The target is a bacterial RiboL-PSP-HEPN domain-containing protein.

Target sequence: MEQFDFFGQQLFEEAKYYLENAKLESENAAKAEAFMHASLLLGMSALEAYVNSISEELCKSFNLSIYERSLLSEKQIKINNGSLDLSSSLKMIRLIDRIEFIYCKYSHKAITNEDEWDRSIKQTIDLRNNLVHPKTKIQISYTQVETALNSILNTVNKLFNAVYKQNVPIFNYGLQSIYLE

Starting binder sequence: HDFSDEDLEEIAEKARKLLKKLRKLAKEDNDSIAQAVANILERILDIGDKRFGKVAYISAKYLMAQIEYARKRR

All structures and binding effects described here were computed, not measured.

The first candidate carried L41A, in the binder's second helix. Predicted affinity was far lower. The leucine had rested against target Y18, and with alanine the complex could not be modelled reliably. The large nonpolar side chain may have supported the binder's own fold as well as the interface. The starting design remained the running best.

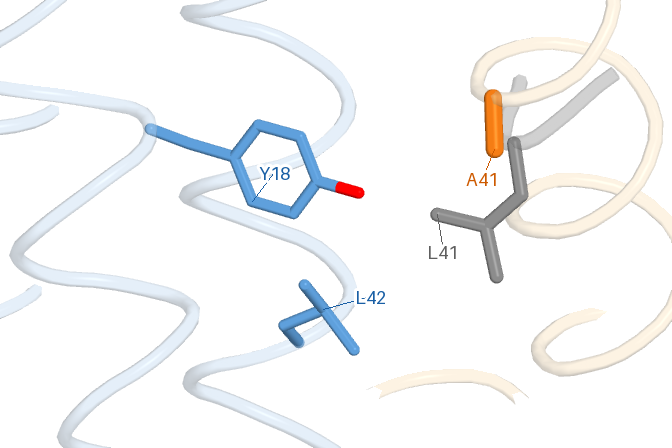
Binder swap L41A near target Y18 and L42, with the old side chain gray, the new one orange and target residues blue. In every panel, a dashed line is a polar contact in that particular model; the text goes by what most predictions agree on, which may be fewer bonds.

With V55F, in the third helix, predicted binding improved. Valine had touched target E14, Y17 and Y18, whereas phenylalanine met E14 and Y17 and reached Y179. Binder F52 also picked up Y18. The longer nonpolar side chain probably covered this tyrosine-rich patch more fully, and the candidate became the running best.

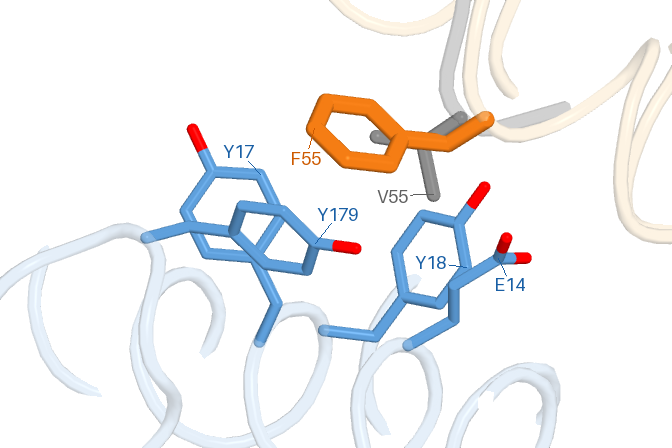
Binder swap V55F with target E14, Y17, Y18 and Y179.

Y62T, farther along that helix, left predicted binding essentially unchanged. Tyrosine had spread across target F6, F7, Q10 and L11, while the smaller threonine kept only F7 and L11. Binder L63 gained contact with L11, perhaps offsetting the loss. The swap was not kept.

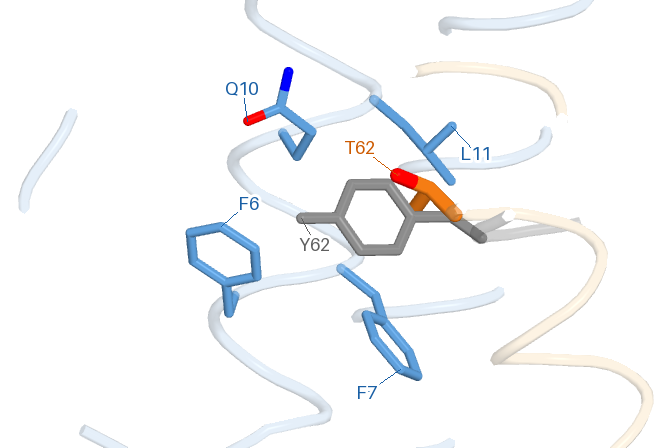
Binder swap Y62T with target F6, F7, Q10 and L11.

A56S, also in the third helix, was disfavored by the calculation. Both alanine and serine only grazed target Y18. Elsewhere, binder R51 gained a hydrogen bond to target N21, and binder Y69 lost one to target E56. These contacts offered no clear explanation, though serine's lower helix propensity may have mattered. Alanine stayed.

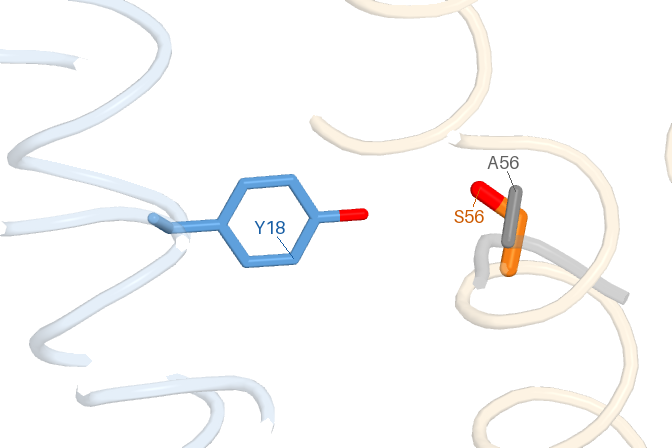
Binder swap A56S beside target Y18.

The next candidate carried F52V, early in the third helix, and predicted affinity was about the same. Valine touched target Y17, Y18, N21 and F35, just as phenylalanine had, suggesting that this patch did not require an aromatic partner. The running best was retained.

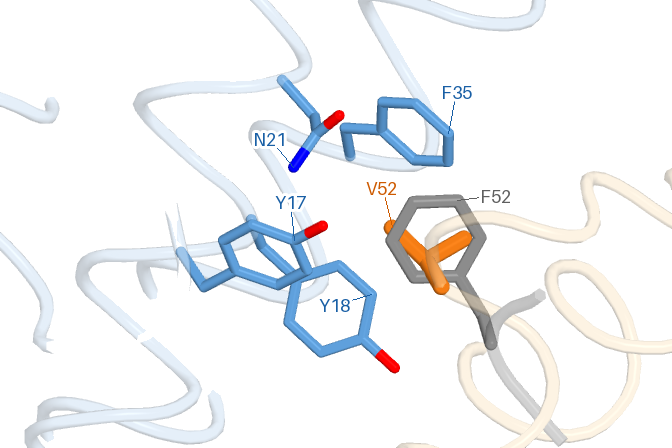
Binder swap F52V with target Y17, Y18, N21 and F35.

I47V, in the second helix, made no appreciable difference to predicted binding. Either residue lay against target K31, whose long hydrocarbon stem can accept a nonpolar neighbor. Isoleucine's extra carbon apparently added little, and the swap was set aside.

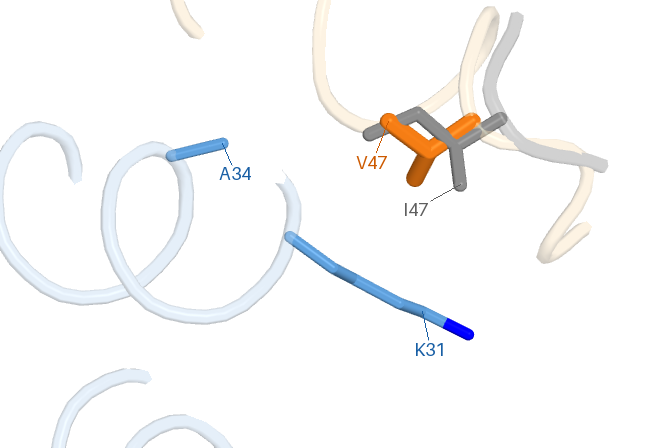
Binder swap I47V with target K31 and A34.

With A36L, in the same helix, the modelled interaction became much weaker. Leucine kept alanine's contact with target V132 and added target L41. However, binder S32 lost its hydrogen bond to target H133, and binder R43 lost its salt bridge to target E33. Leucine's branched shape may have shifted the helix, although the contacts did not establish the cause. It was discarded.

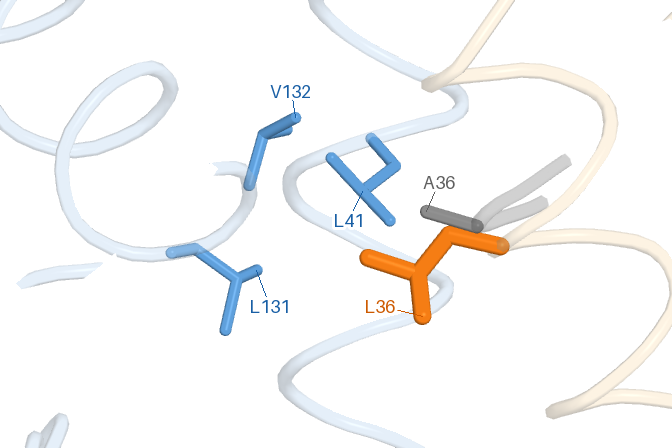
Binder swap A36L with target L41, L131 and V132.

One candidate combined I33F in the second helix with R51K and F52M in the third. Predicted affinity was higher. Isoleucine at position 33 had touched target R128 and V132, whereas phenylalanine lay against L41, M44, S45 and R128, a partly nonpolar surface suited to a broad ring. Binder K51 formed a hydrogen bond to target N21, which arginine had only brushed, and M52 preserved the contacts with target Y17, Y18, N21 and F35. No swap could be credited alone, and all three entered the running best.

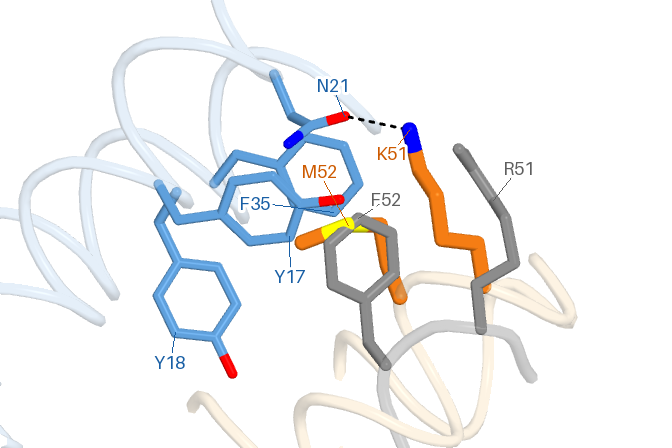
Binder swaps F52M and R51K with target Y17, Y18, N21 and F35.

I44V in the second helix was then tried with S59D and Q66H in the third, and predicted binding was sharply reduced. The shorter V44 kept target Y18 and F35 but lost A34. Binder S59 had hydrogen-bonded to target E14 and Y18, whereas aspartate lost those bonds and put a negative charge beside E14. H66 did not maintain glutamine's contact with target F7. Charge repulsion was a plausible contributor, but the effects could not be separated. None was kept.

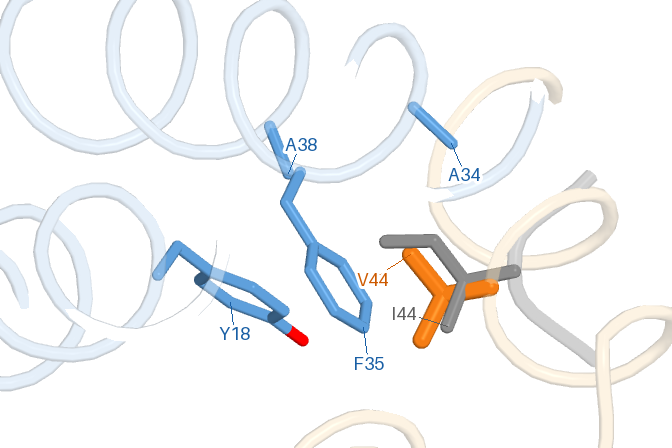
Binder swap I44V with target Y18, A34, F35 and A38.

Q66L, late in the third helix, was neither favored nor disfavored by the calculation. Glutamine had touched target F7, and leucine touched both F4 and F7. Although a nonpolar side chain suits these rings, the added contact brought no evident benefit, so glutamine remained.

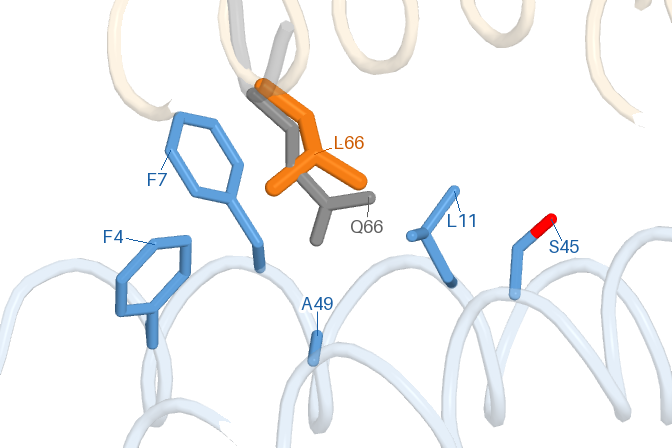
Binder swap Q66L with target F4, F7, L11, S45 and A49.

The next candidate joined F55M and Q66V in the third helix with R74Q at the binder's tail. Predicted affinity held about level. Methionine retained phenylalanine's contacts with target E14, Y17, Y18 and Y179 and added a backbone hydrogen bond with Y18, so a long, flexible nonpolar residue seemed able to replace the ring. V66 still met target F7, while Q74 largely withdrew from target L90. The running best stood.

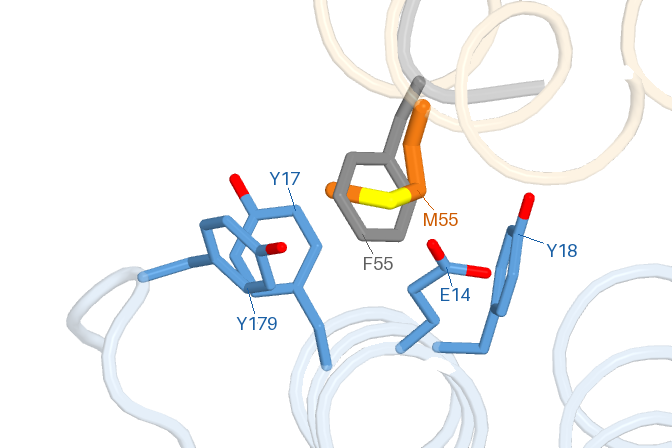
Binder swap F55M with target E14, Y17, Y18 and Y179.

F33H in the second helix, together with M52K and F55P in the third, was strongly disfavored by the calculation. No dependable binding arrangement emerged. The original residues had covered the patch around target L41 and M44 and the one around Y17 and Y18. Histidine is more polar, lysine is charged and proline disrupts helices, so any of them could have been responsible. All were dropped.

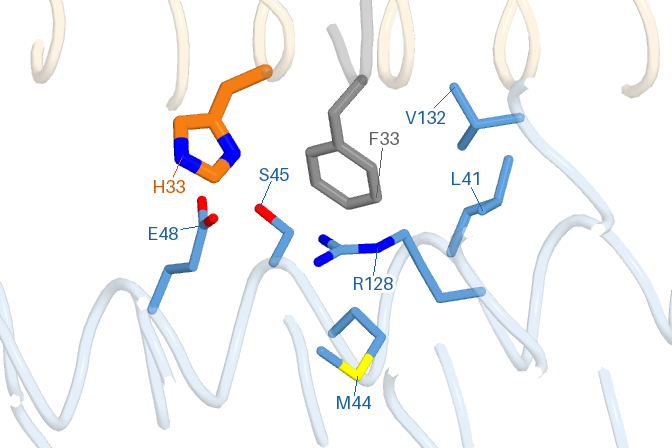
Binder swap F33H, laid onto the earlier design's pose, with target L41, M44, S45, E48, R128 and V132.

After I40V, in the middle of the second helix, predicted binding was much as before. Valine reached target A34, H37, A38 and L41, as isoleucine had. Either branched nonpolar residue apparently fitted this surface, and isoleucine was retained.

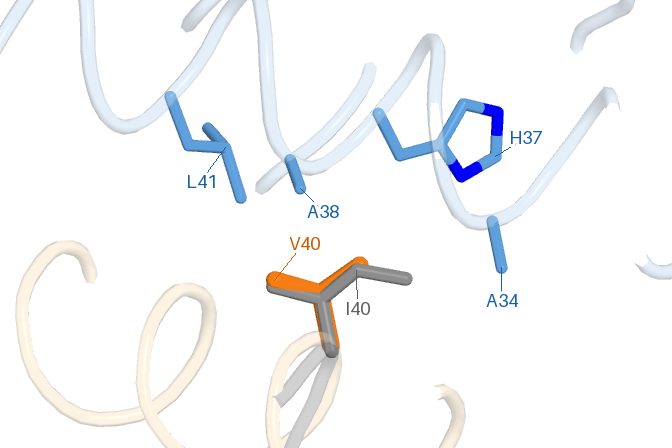
Binder swap I40V with target A34, H37, A38 and L41.

Q66P, in the third helix, lowered predicted affinity. Proline still touched target F7, but binder A70, a turn away, lost target F4. Since leucine and valine had been tolerated here, the likely problem was the backbone: proline cannot donate the hydrogen bond that a helix needs. The swap was rejected.

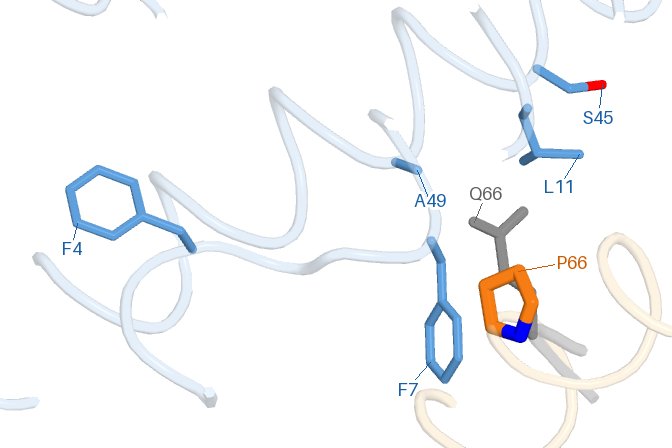
Binder swap Q66P with target F4, F7, L11, S45 and A49.

Another candidate combined I44M in the second helix, D49Q in the following loop and Y69L in the third helix. The modelled interaction was far weaker, and the binder could not be placed with confidence. Previously, I44 had rested on target Y18, A34 and F35, D49 had formed a salt bridge with target K31 despite lying near E25, and Y69 had covered target Q3, F4 and F7. Altered shape, lost charge or the missing ring could each have contributed. The running best was kept.

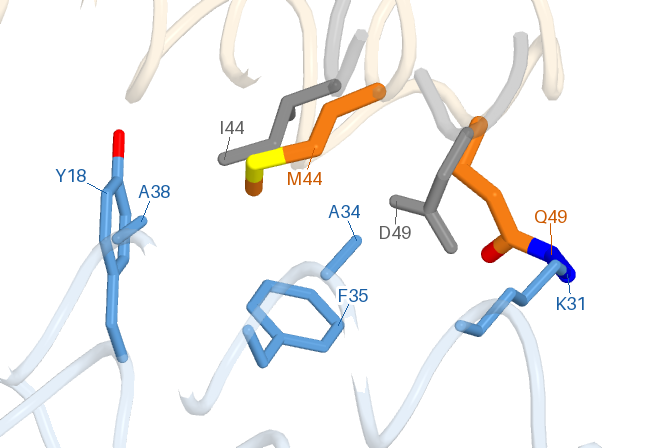
Binder swaps I44M and D49Q with target Y18, K31, A34, F35 and A38.

With R43Y, in the second helix, predicted binding was reduced. Arginine had made a salt bridge to target E33 and a hydrogen bond to H37 while touching A34. Tyrosine kept only the A34 contact, suggesting that the positive charge and polar bonds were useful here. Arginine stayed.

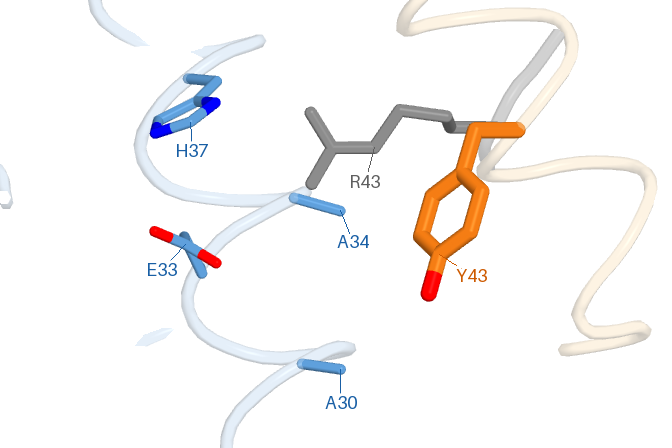
Binder swap R43Y with target A30, E33, A34 and H37.

Y62T was tried again in the third helix, now alongside F33, K51 and M52, and the modelled interaction became stronger. In this background tyrosine had touched only target F6 and Q10. Threonine met Q10 and L11 and hydrogen-bonded to E14, while binder L63 gained target L11 and L42. That hydrogen bond had not appeared in the earlier attempt, which may explain why the same swap had been neutral then. This candidate became the running best.

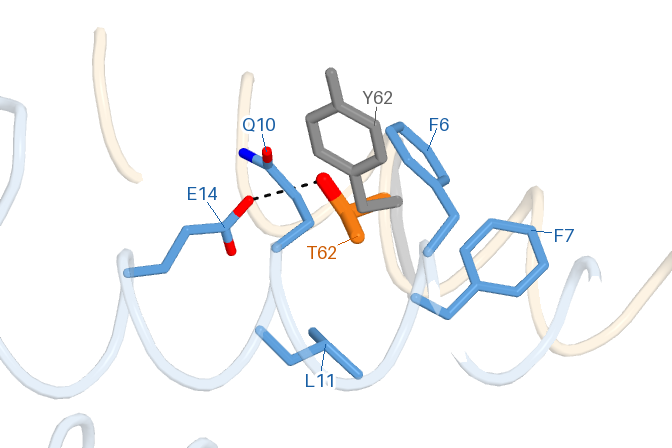
Binder swap Y62T with target F6, F7, Q10, L11 and E14.

S32K, A36E and I40V were combined in the second helix, and predicted affinity was about unchanged. Serine had grazed target V132 and H133, while lysine grazed only V132. V40 lost target A34 and gained target L41. E36 added L41 to alanine's V132 contact, as leucine had, so size alone was unlikely to explain the earlier A36L result, though the accompanying swaps complicated the comparison. These swaps were not adopted.

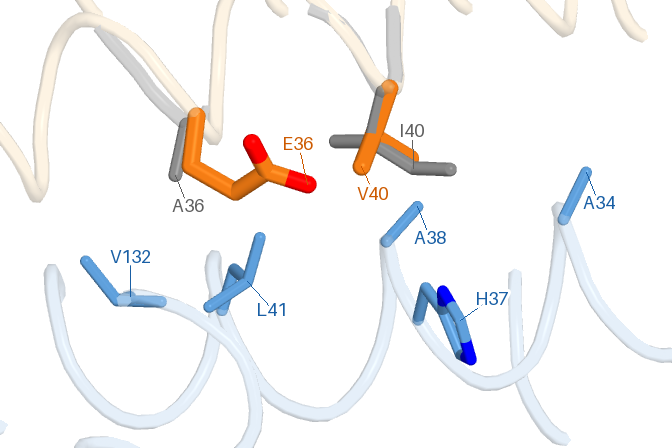
Binder swaps I40V and A36E with target A34, H37, A38, L41 and V132.

The best design overall carried I33F, R51K, F52M, V55F and Y62T. Its predicted binding was far better than that of the starting design, and its interface was modelled with confidence.

Final binder sequence: HDFSDEDLEEIAEKARKLLKKLRKLAKEDNDSFAQAVANILERILDIGDKKMGKFAYISAKTLMAQIEYARKRR

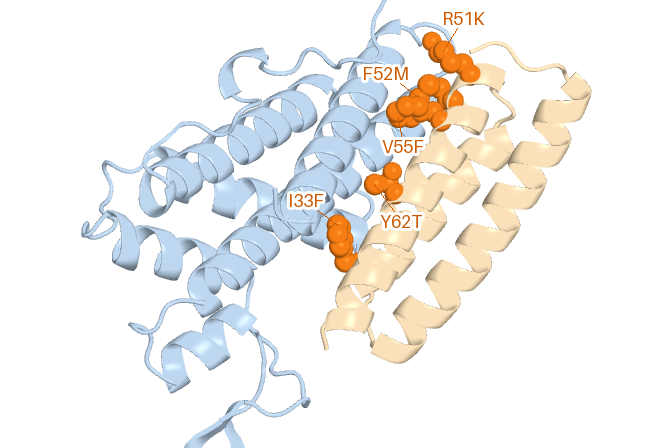
The final complex, with the target pale blue, the binder pale orange and side chains that differ from the start shown as orange spheres.

Against this target, the predictions favored nonpolar coverage from two binder helices. On the second helix, F33 lay against target L41 and M44, a branched residue at position 40 met H37 and A38, and I44 reached Y18 and F35, with leucine preferred to alanine at binder position 41. On the third, position 52 accepted varied nonpolar residues, position 55 suited a long one spanning target Y17, Y18 and Y179, and L63 and Y69 covered target L11 and the F4 and F7 rings, respectively.

Around these patches, the favored design placed positive R43 by target E33, negative D49 by K31, and hydrogen-bonding K51 by N21, with the small hydroxyl residues S59 and T62 by E14. The calculations argued against L41A, A36L, A56S, R43Y and proline within the third helix. Less certainly, because they were tested only in combinations, they also discouraged an acid at position 59 and polar replacements at positions 33 and 52.